# A minibinder against a polymerase beta nucleotidyltransferase domain

A tryptophan sits on one of the helices of this site, in a bacterial polymerase beta nucleotidyltransferase domain-containing protein. Around it lie hydrophobic side chains and a lysine, with a strand farther off. Every structure and binding outcome described here was computed rather than measured.

Target: MMPDKELIEKILSVMDNYPEIHIVILFGSAARNRLRPDSDIDIAVAGSRMFSSDQKYDMLLSLSEVLARDVDIVDLQAVAGPILQQALCEGLIIKKTSPPILAELIKKMWYNQADMMPYTRRILKARCKRFIHG

Starting binder: MTKEERKEIIRELLEEYGIDPDEFMDLVDEKLQERLAEGDVNDRNYEKILWQIQLKVLAELIEKKEQ

Predicted starting complex, target first:
Amino acid sequence: MMPDKELIEKILSVMDNYPEIHIVILFGSAARNRLRPDSDIDIAVAGSRMFSSDQKYDMLLSLSEVLARDVDIVDLQAVAGPILQQALCEGLIIKKTSPPILAELIKKMWYNQADMMPYTRRILKARCKRFIHG
Amino acid sequence: MTKEERKEIIRELLEEYGIDPDEFMDLVDEKLQERLAEGDVNDRNYEKILWQIQLKVLAELIEKKEQ
């Protein structure tokens, strides 16, 4: 059933009550159009700063009520690389009203990769280069 | 996301940060060629891999502009 226009419109109608949210991403099975009747809906959100637990809980309740399903809300300002990578690389961006916030998330995803495997490779390459030249 | 939606995101960010589109495309092509040499790219994952590379290159070039 997803992503269909009705689900996206319902999500965005809820997000209209949270003007501080500039990025909304539908990810997981819903983004792959494989939503089962009993599946949770994975929704990622981002504003200029992290949301409080109360704000996140309020969004969760509002979305769950409107969608008539369990919802998993992720604050992209609060998460580490694997979830951020999943959202940006595999998700469907349904709201993007701030280019700087989107750029920040894209850079954050890159830094997380560098801190894991790519960062280790870059350090090793730099050390080899220094030995040869110096 | 559709190919058109990805293009729109890329265009907006290149314009926002004054990034040369040719430099962007050259780096994407370079990284794509490296990934193709690893041998795990197929018709089912090509668009996903391309999008990942595009996001990575955007991050690099945006970082460069902000310095």

In the starting model, the binder's third helix ran from target L88, C89 and E90 to I106, K107, Y111 and that tryptophan, W110. Its first helix lay against target K96, P99 and A103, and its N-terminus met L92 and I93. Below, residues numbered up to 67 are the binder's, and higher numbers are the target's. Each mutant was compared with its parent, the best design up to that point.

## 1. E8A and L13I

These two first-helix swaps were predicted to be harmful, and the parent stayed. E8 had only grazed target K96, while L13 had rested on P99. The mutant could not be placed reliably. Beta-branched isoleucine may have fitted the proline less well, but either swap could have been responsible.

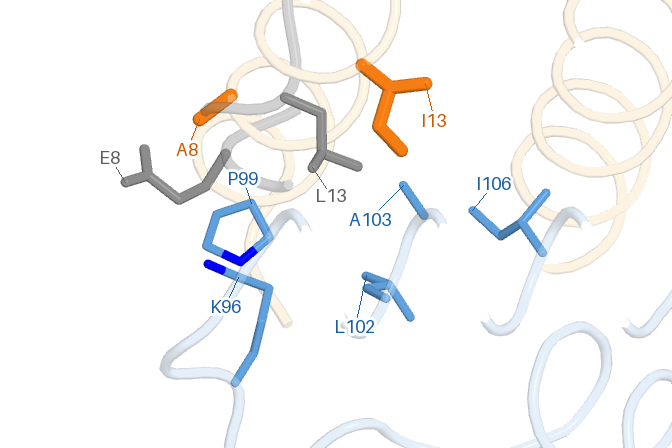
E8A and L13I near target K96 and P99, with old side chains in gray, new ones in orange and target residues in blue. These views use one predicted model apiece and draw its polar contacts as dashes; the text follows the consensus of the predictions, so the two can differ.

## 2. E60R

E60R was expected to enhance affinity, and it became the parent. Neither glutamate nor arginine at this third-helix position touched the target consistently, so contacts did not explain the gain. The charge reversal may have improved the electrostatics near a target helix rich in lysine.

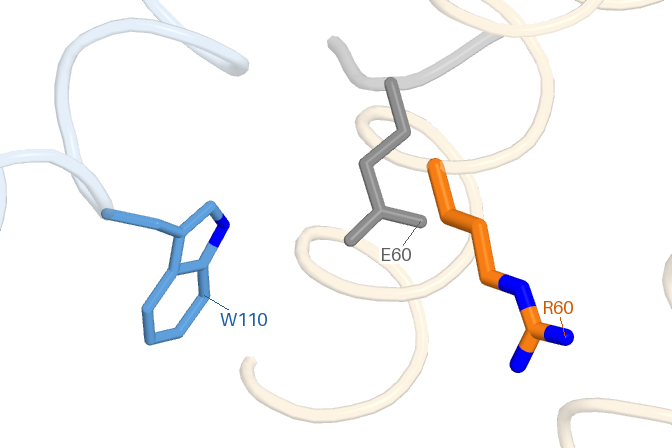
E60R beside target W110.

## 3. L58H and E66D

The third-helix pair L58H and E66D was predicted to be strongly deleterious and was dropped. L58 had brushed target I106, and E66 had formed a salt bridge with K107. No dependable pose emerged. Histidine brought polarity to a hydrophobic spot and aspartate shortened the acid's reach, and either might have hurt.

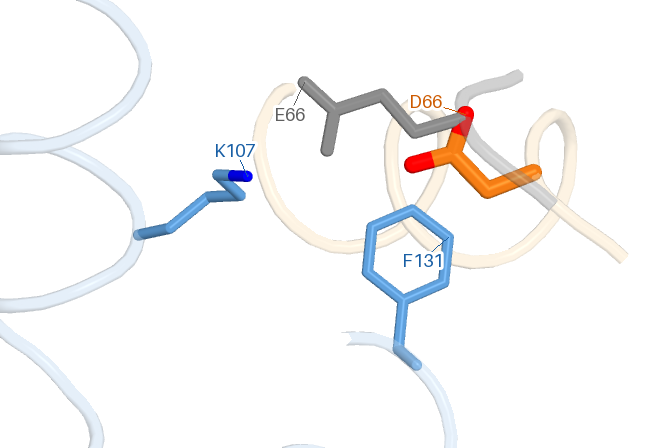
E66D near target K107, with the mutant laid onto the earlier pose.

## 4. E12Y and W51M

Combining E12Y with W51M was expected to reduce affinity sharply, so the parent stood. E12, on the first helix, had paired with target K96. W51, on the third, had lain against C89 and hydrogen-bonded to the L88 backbone. Tyrosine lacks the charge and methionine the donor, but the mutant's placement was uncertain and the two effects were inseparable.

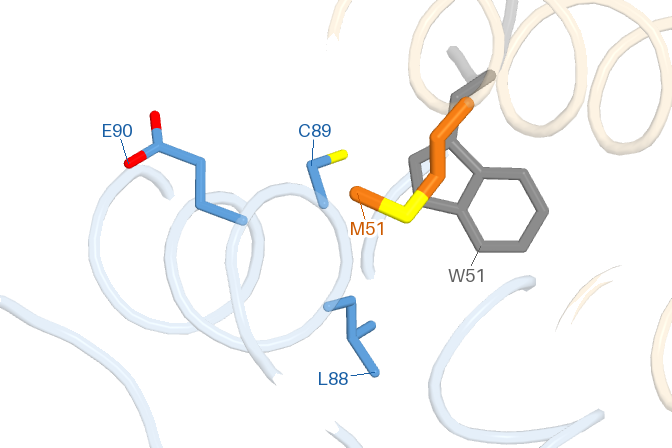
W51M with target L88, C89 and E90.

## 5. Y17F

Y17F, in the first helix, was predicted to be very harmful and was not kept. The tyrosine had packed against target A103, and without its hydroxyl the complex no longer modelled convincingly. That contact did not explain such sensitivity. Perhaps the hydroxyl supported the binder's fold or suited a partly exposed position.

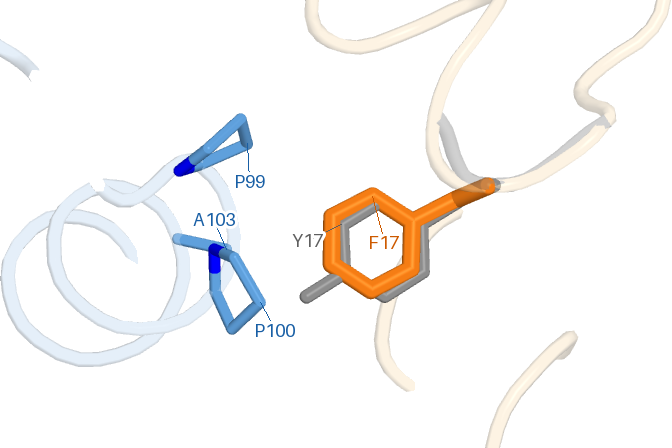
Y17F near target P99, P100 and A103, superposed on the earlier pose.

## 6. K48R and A59G

K48R and A59G together were predicted to be neutral, leaving the parent in place. At one end of the third helix, K48's salt bridge to target E90 dwindled to a glancing arginine contact. Farther along, A59 had packed on I106 and K107, whereas glycine only skimmed them and W110.

The neighbours also rearranged. K56 left W110, R60 and E63 settled against it, and E63 formed a salt bridge with K107. Gains and losses may have cancelled.

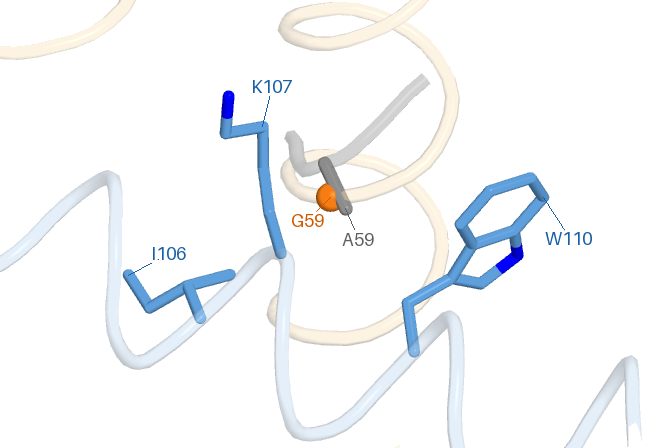
A59G facing target I106, K107 and W110.

## 7. E63F

On this parent, E63F was expected to reduce affinity greatly, and it was set aside. The glutamate, late in the third helix, had lain against target K107. The mutant had no trustworthy pose, so I could only guess that this arrangement of the helix accommodated a rigid ring poorly.

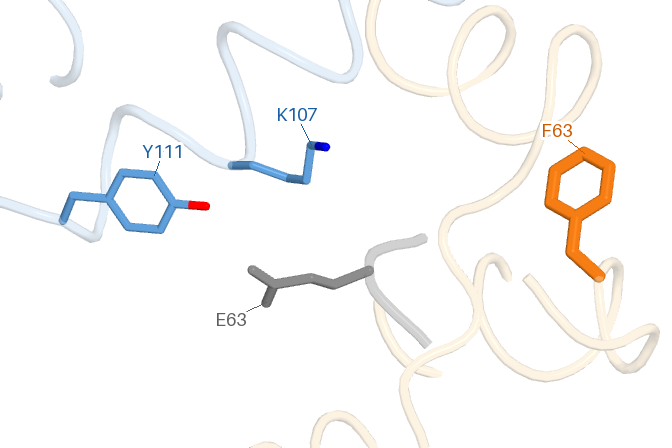
E63F near target K107 and Y111, overlaid on the earlier pose.

## 8. Y17S and E63Q

Y17S with E63Q was predicted to be highly deleterious, and the parent remained. Serine removed the ring that had met target A103, and glutamine removed the charge beside K107. No clear binding mode was found. Position 17 had already proved sensitive, so this said little about glutamine at 63.

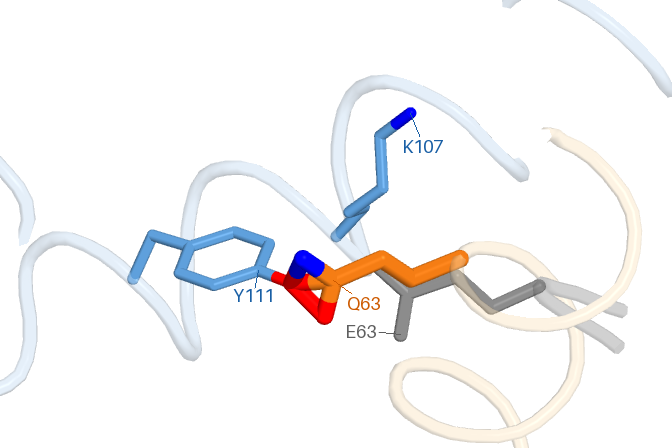
E63Q with target K107 and Y111.

## 9. K56M and A59G

Pairing K56M with A59G was predicted to be beneficial, and both were carried forward. K56 had packed only on target W110, whereas methionine reached M109 and Q113 as well. Its flexible, uncharged chain plausibly suited this largely hydrophobic patch.

Glycine again made lighter contact than alanine with I106 and K107, while R60 and E63 met W110 and E63 paired with K107. That recurring pattern suggested glycine let the helix reseat, although neither swap was tested alone.

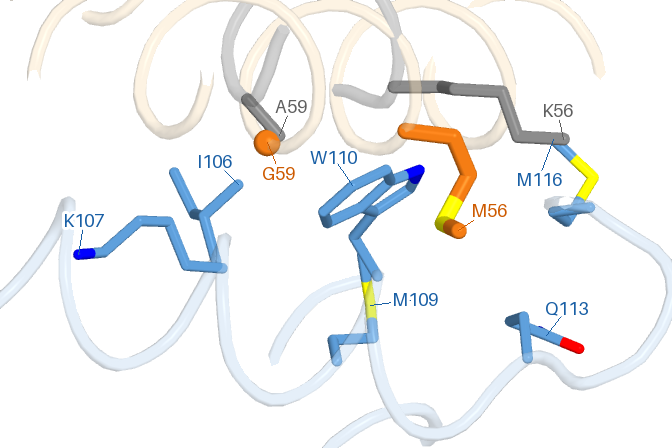
K56M and A59G against target I106, K107, M109, W110 and Q113.

## 10. E63F

On the new parent, E63F was predicted to be helpful and was adopted. The glutamate had formed a salt bridge with target K107, a hydrogen bond to Y111, and packing contacts with W110 and Y111. Phenylalanine gave up the polar bonds but packed against all three residues, presumably gaining from burial beside the aromatic rings and the lysine's hydrocarbon stem.

Only M56 and G59 distinguished this from mutant 7. Together they seemed to have positioned the helix to accept the ring.

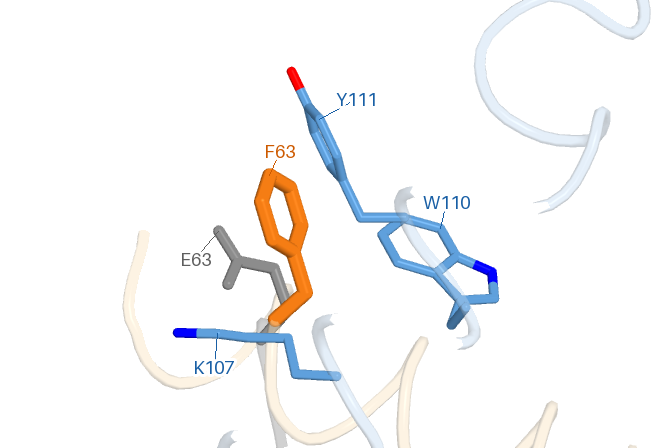
E63F among target K107, W110 and Y111.

## 11. L13Y

A large loss of affinity was predicted for L13Y, which was discarded. Leucine had packed on target P99 and L102. Tyrosine kept those contacts, reached A103 and hydrogen-bonded to the P99 backbone. Elsewhere, M56 gained Q85 and L58 gained I106, but F63 lost Y111. The bulkier ring may have tilted the binder, so that added contacts came with a poorer overall fit.

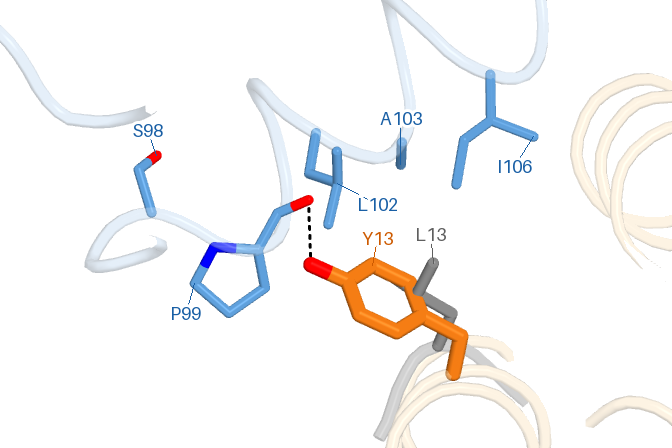
L13Y beside target P99, L102 and A103.

## 12. Q52E

Q52E was predicted to be harmless but offered no advantage, so glutamine stayed. Both side chains packed against target C89 from the third helix. They are nearly the same shape, and the contact apparently depended little on charge.

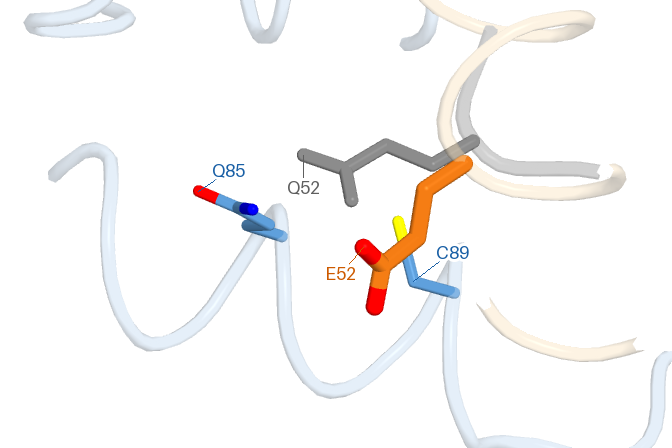
Q52E near target Q85 and C89.

## 13. R60V

Affinity was expected to stay about the same with R60V, and the parent was retained. Valine kept arginine's contact with target W110 and added F131 and I132. Binder L27 also met those two residues, and K31 hydrogen-bonded to the F131 backbone, while F63 lost K107. Engaging the target's C-terminal region brought no net predicted gain.

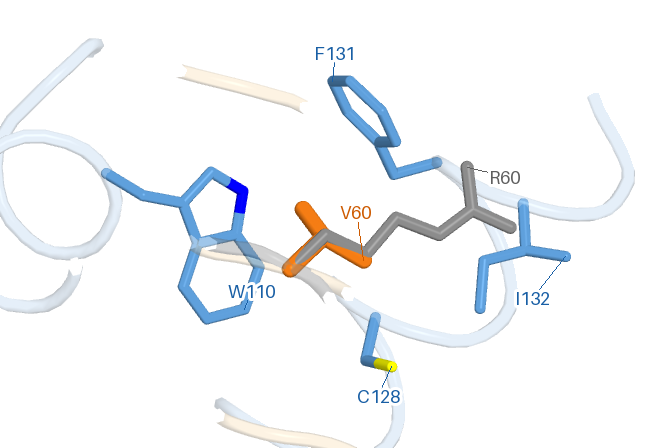
R60V with target W110, F131 and I132, the old binder laid onto the new pose.

## 14. G59T

G59T was predicted to be severely deleterious, and glycine was kept. It had sat lightly against target I106, K107 and W110, whereas the threonine mutant yielded no credible pose. A branched side chain probably crowded the spot where the two helices approached each other.

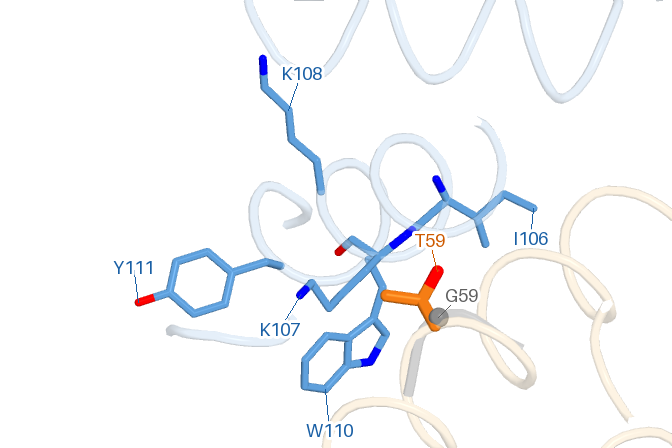
G59T facing target I106, K107 and W110, placed on the earlier pose.

## 15. F63I

The F63I swap was predicted to be neutral and did not displace the parent. Isoleucine packed on target K107, W110 and Y111, just as phenylalanine had. With M56 and G59 present, this position appeared to need hydrophobic bulk more than aromaticity.

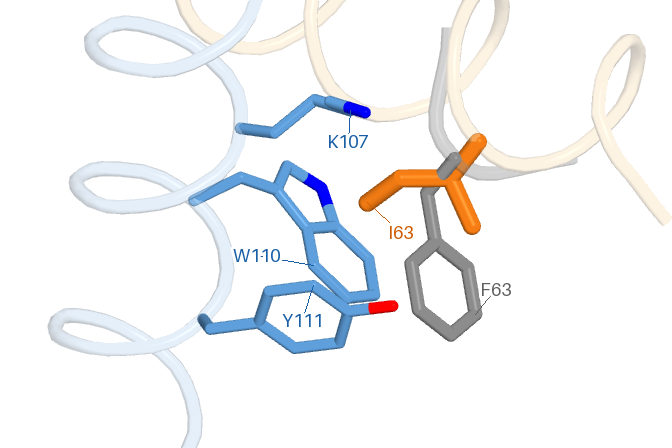
F63I against target K107, W110 and Y111.

## 16. M1L

M1L, in the N-terminal loop, was expected to reduce affinity substantially and was rejected. Methionine and leucine both packed on L92 and I93 of the target's strand, so the contacts left this result unexplained.

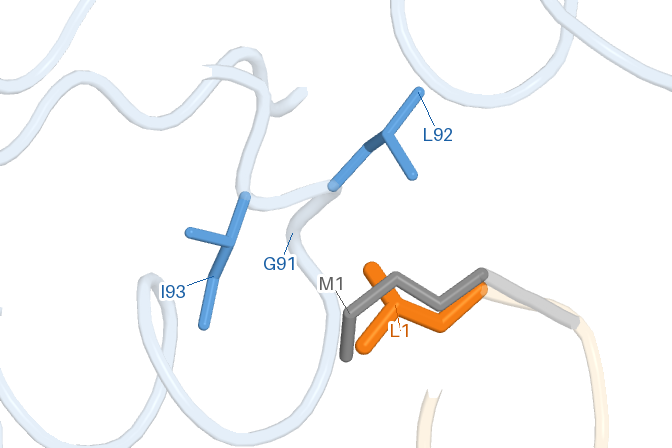
M1L alongside target G91, L92 and I93.

## 17. R60M

R60M was predicted to leave affinity essentially unchanged, and arginine stayed. Methionine lay against target W110 as arginine had. Since valine was also tolerated, a positive charge seemed dispensable on this parent. The earlier gain at position 60 may have come mainly from removing glutamate.

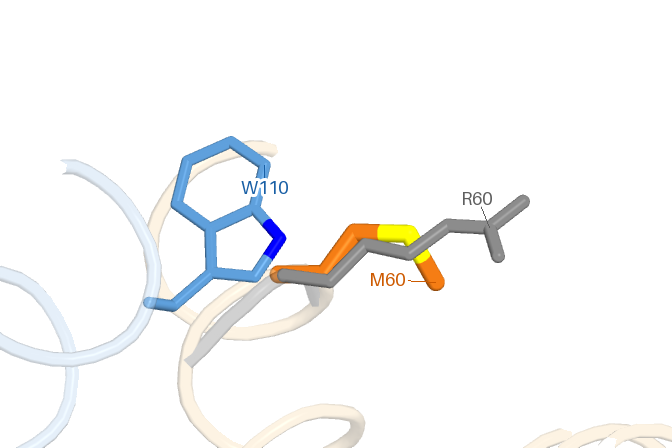
R60M next to target W110.

## 18. E30A and W51F

Together, E30A and W51F were predicted to be harmful, and neither was kept. Position 30, on the second helix, had no consistent target contact before or after. F51 still packed on target C89 but lost tryptophan's hydrogen bond to the L88 backbone, while L58 gained I106. The missing bond was the likelier cause, though an indirect effect of E30A could not be excluded.

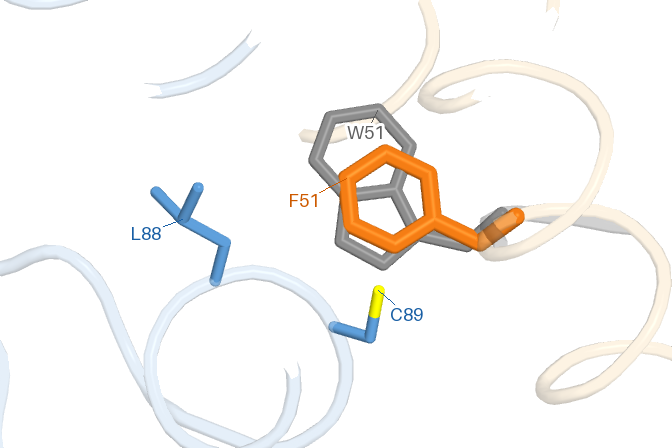
W51F with target L88 and C89.

## The best design

Mutant 10 was the best overall, carrying K56M, A59G, E60R and E63F. Its interface was modelled with confidence, and it was predicted to bind far better than the starting design.

Final binder: MTKEERKEIIRELLEEYGIDPDEFMDLVDEKLQERLAEGDVNDRNYEKILWQIQLMVLGRLIFKKEQ

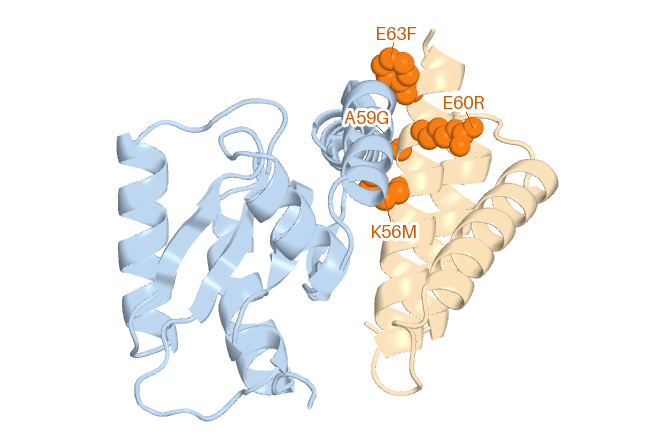
The whole final complex, with the target in pale blue, the binder in pale orange and the side chains that differ from the start as orange spheres.

## What this target wants

The predictions favored hydrophobic packing around target W110. That meant methionine at binder position 56, glycine at 59, and phenylalanine or isoleucine at 63, with phenylalanine helping only once the first two were in place. Arginine, valine and methionine served about equally at 60. L55, never varied, spanned target L88, C89, I106 and M109.

Elsewhere, the predictions favored keeping M1 on the target's strand, L13 on P99 and L102, and Y17 on A103. They also supported W51 with its hydrogen bond to the L88 backbone, and the salt bridges from E12 to K96 and E66 to K107, though these were changed only in double mutants. Position 52 accepted glutamine or glutamate.

The choices to avoid, by these predictions, were threonine at 59, tyrosine at 13, phenylalanine at 17, leucine at 1 and glutamate at 60. Extra contacts alone did not guarantee better predicted binding, and the value of a swap could depend on its neighbours.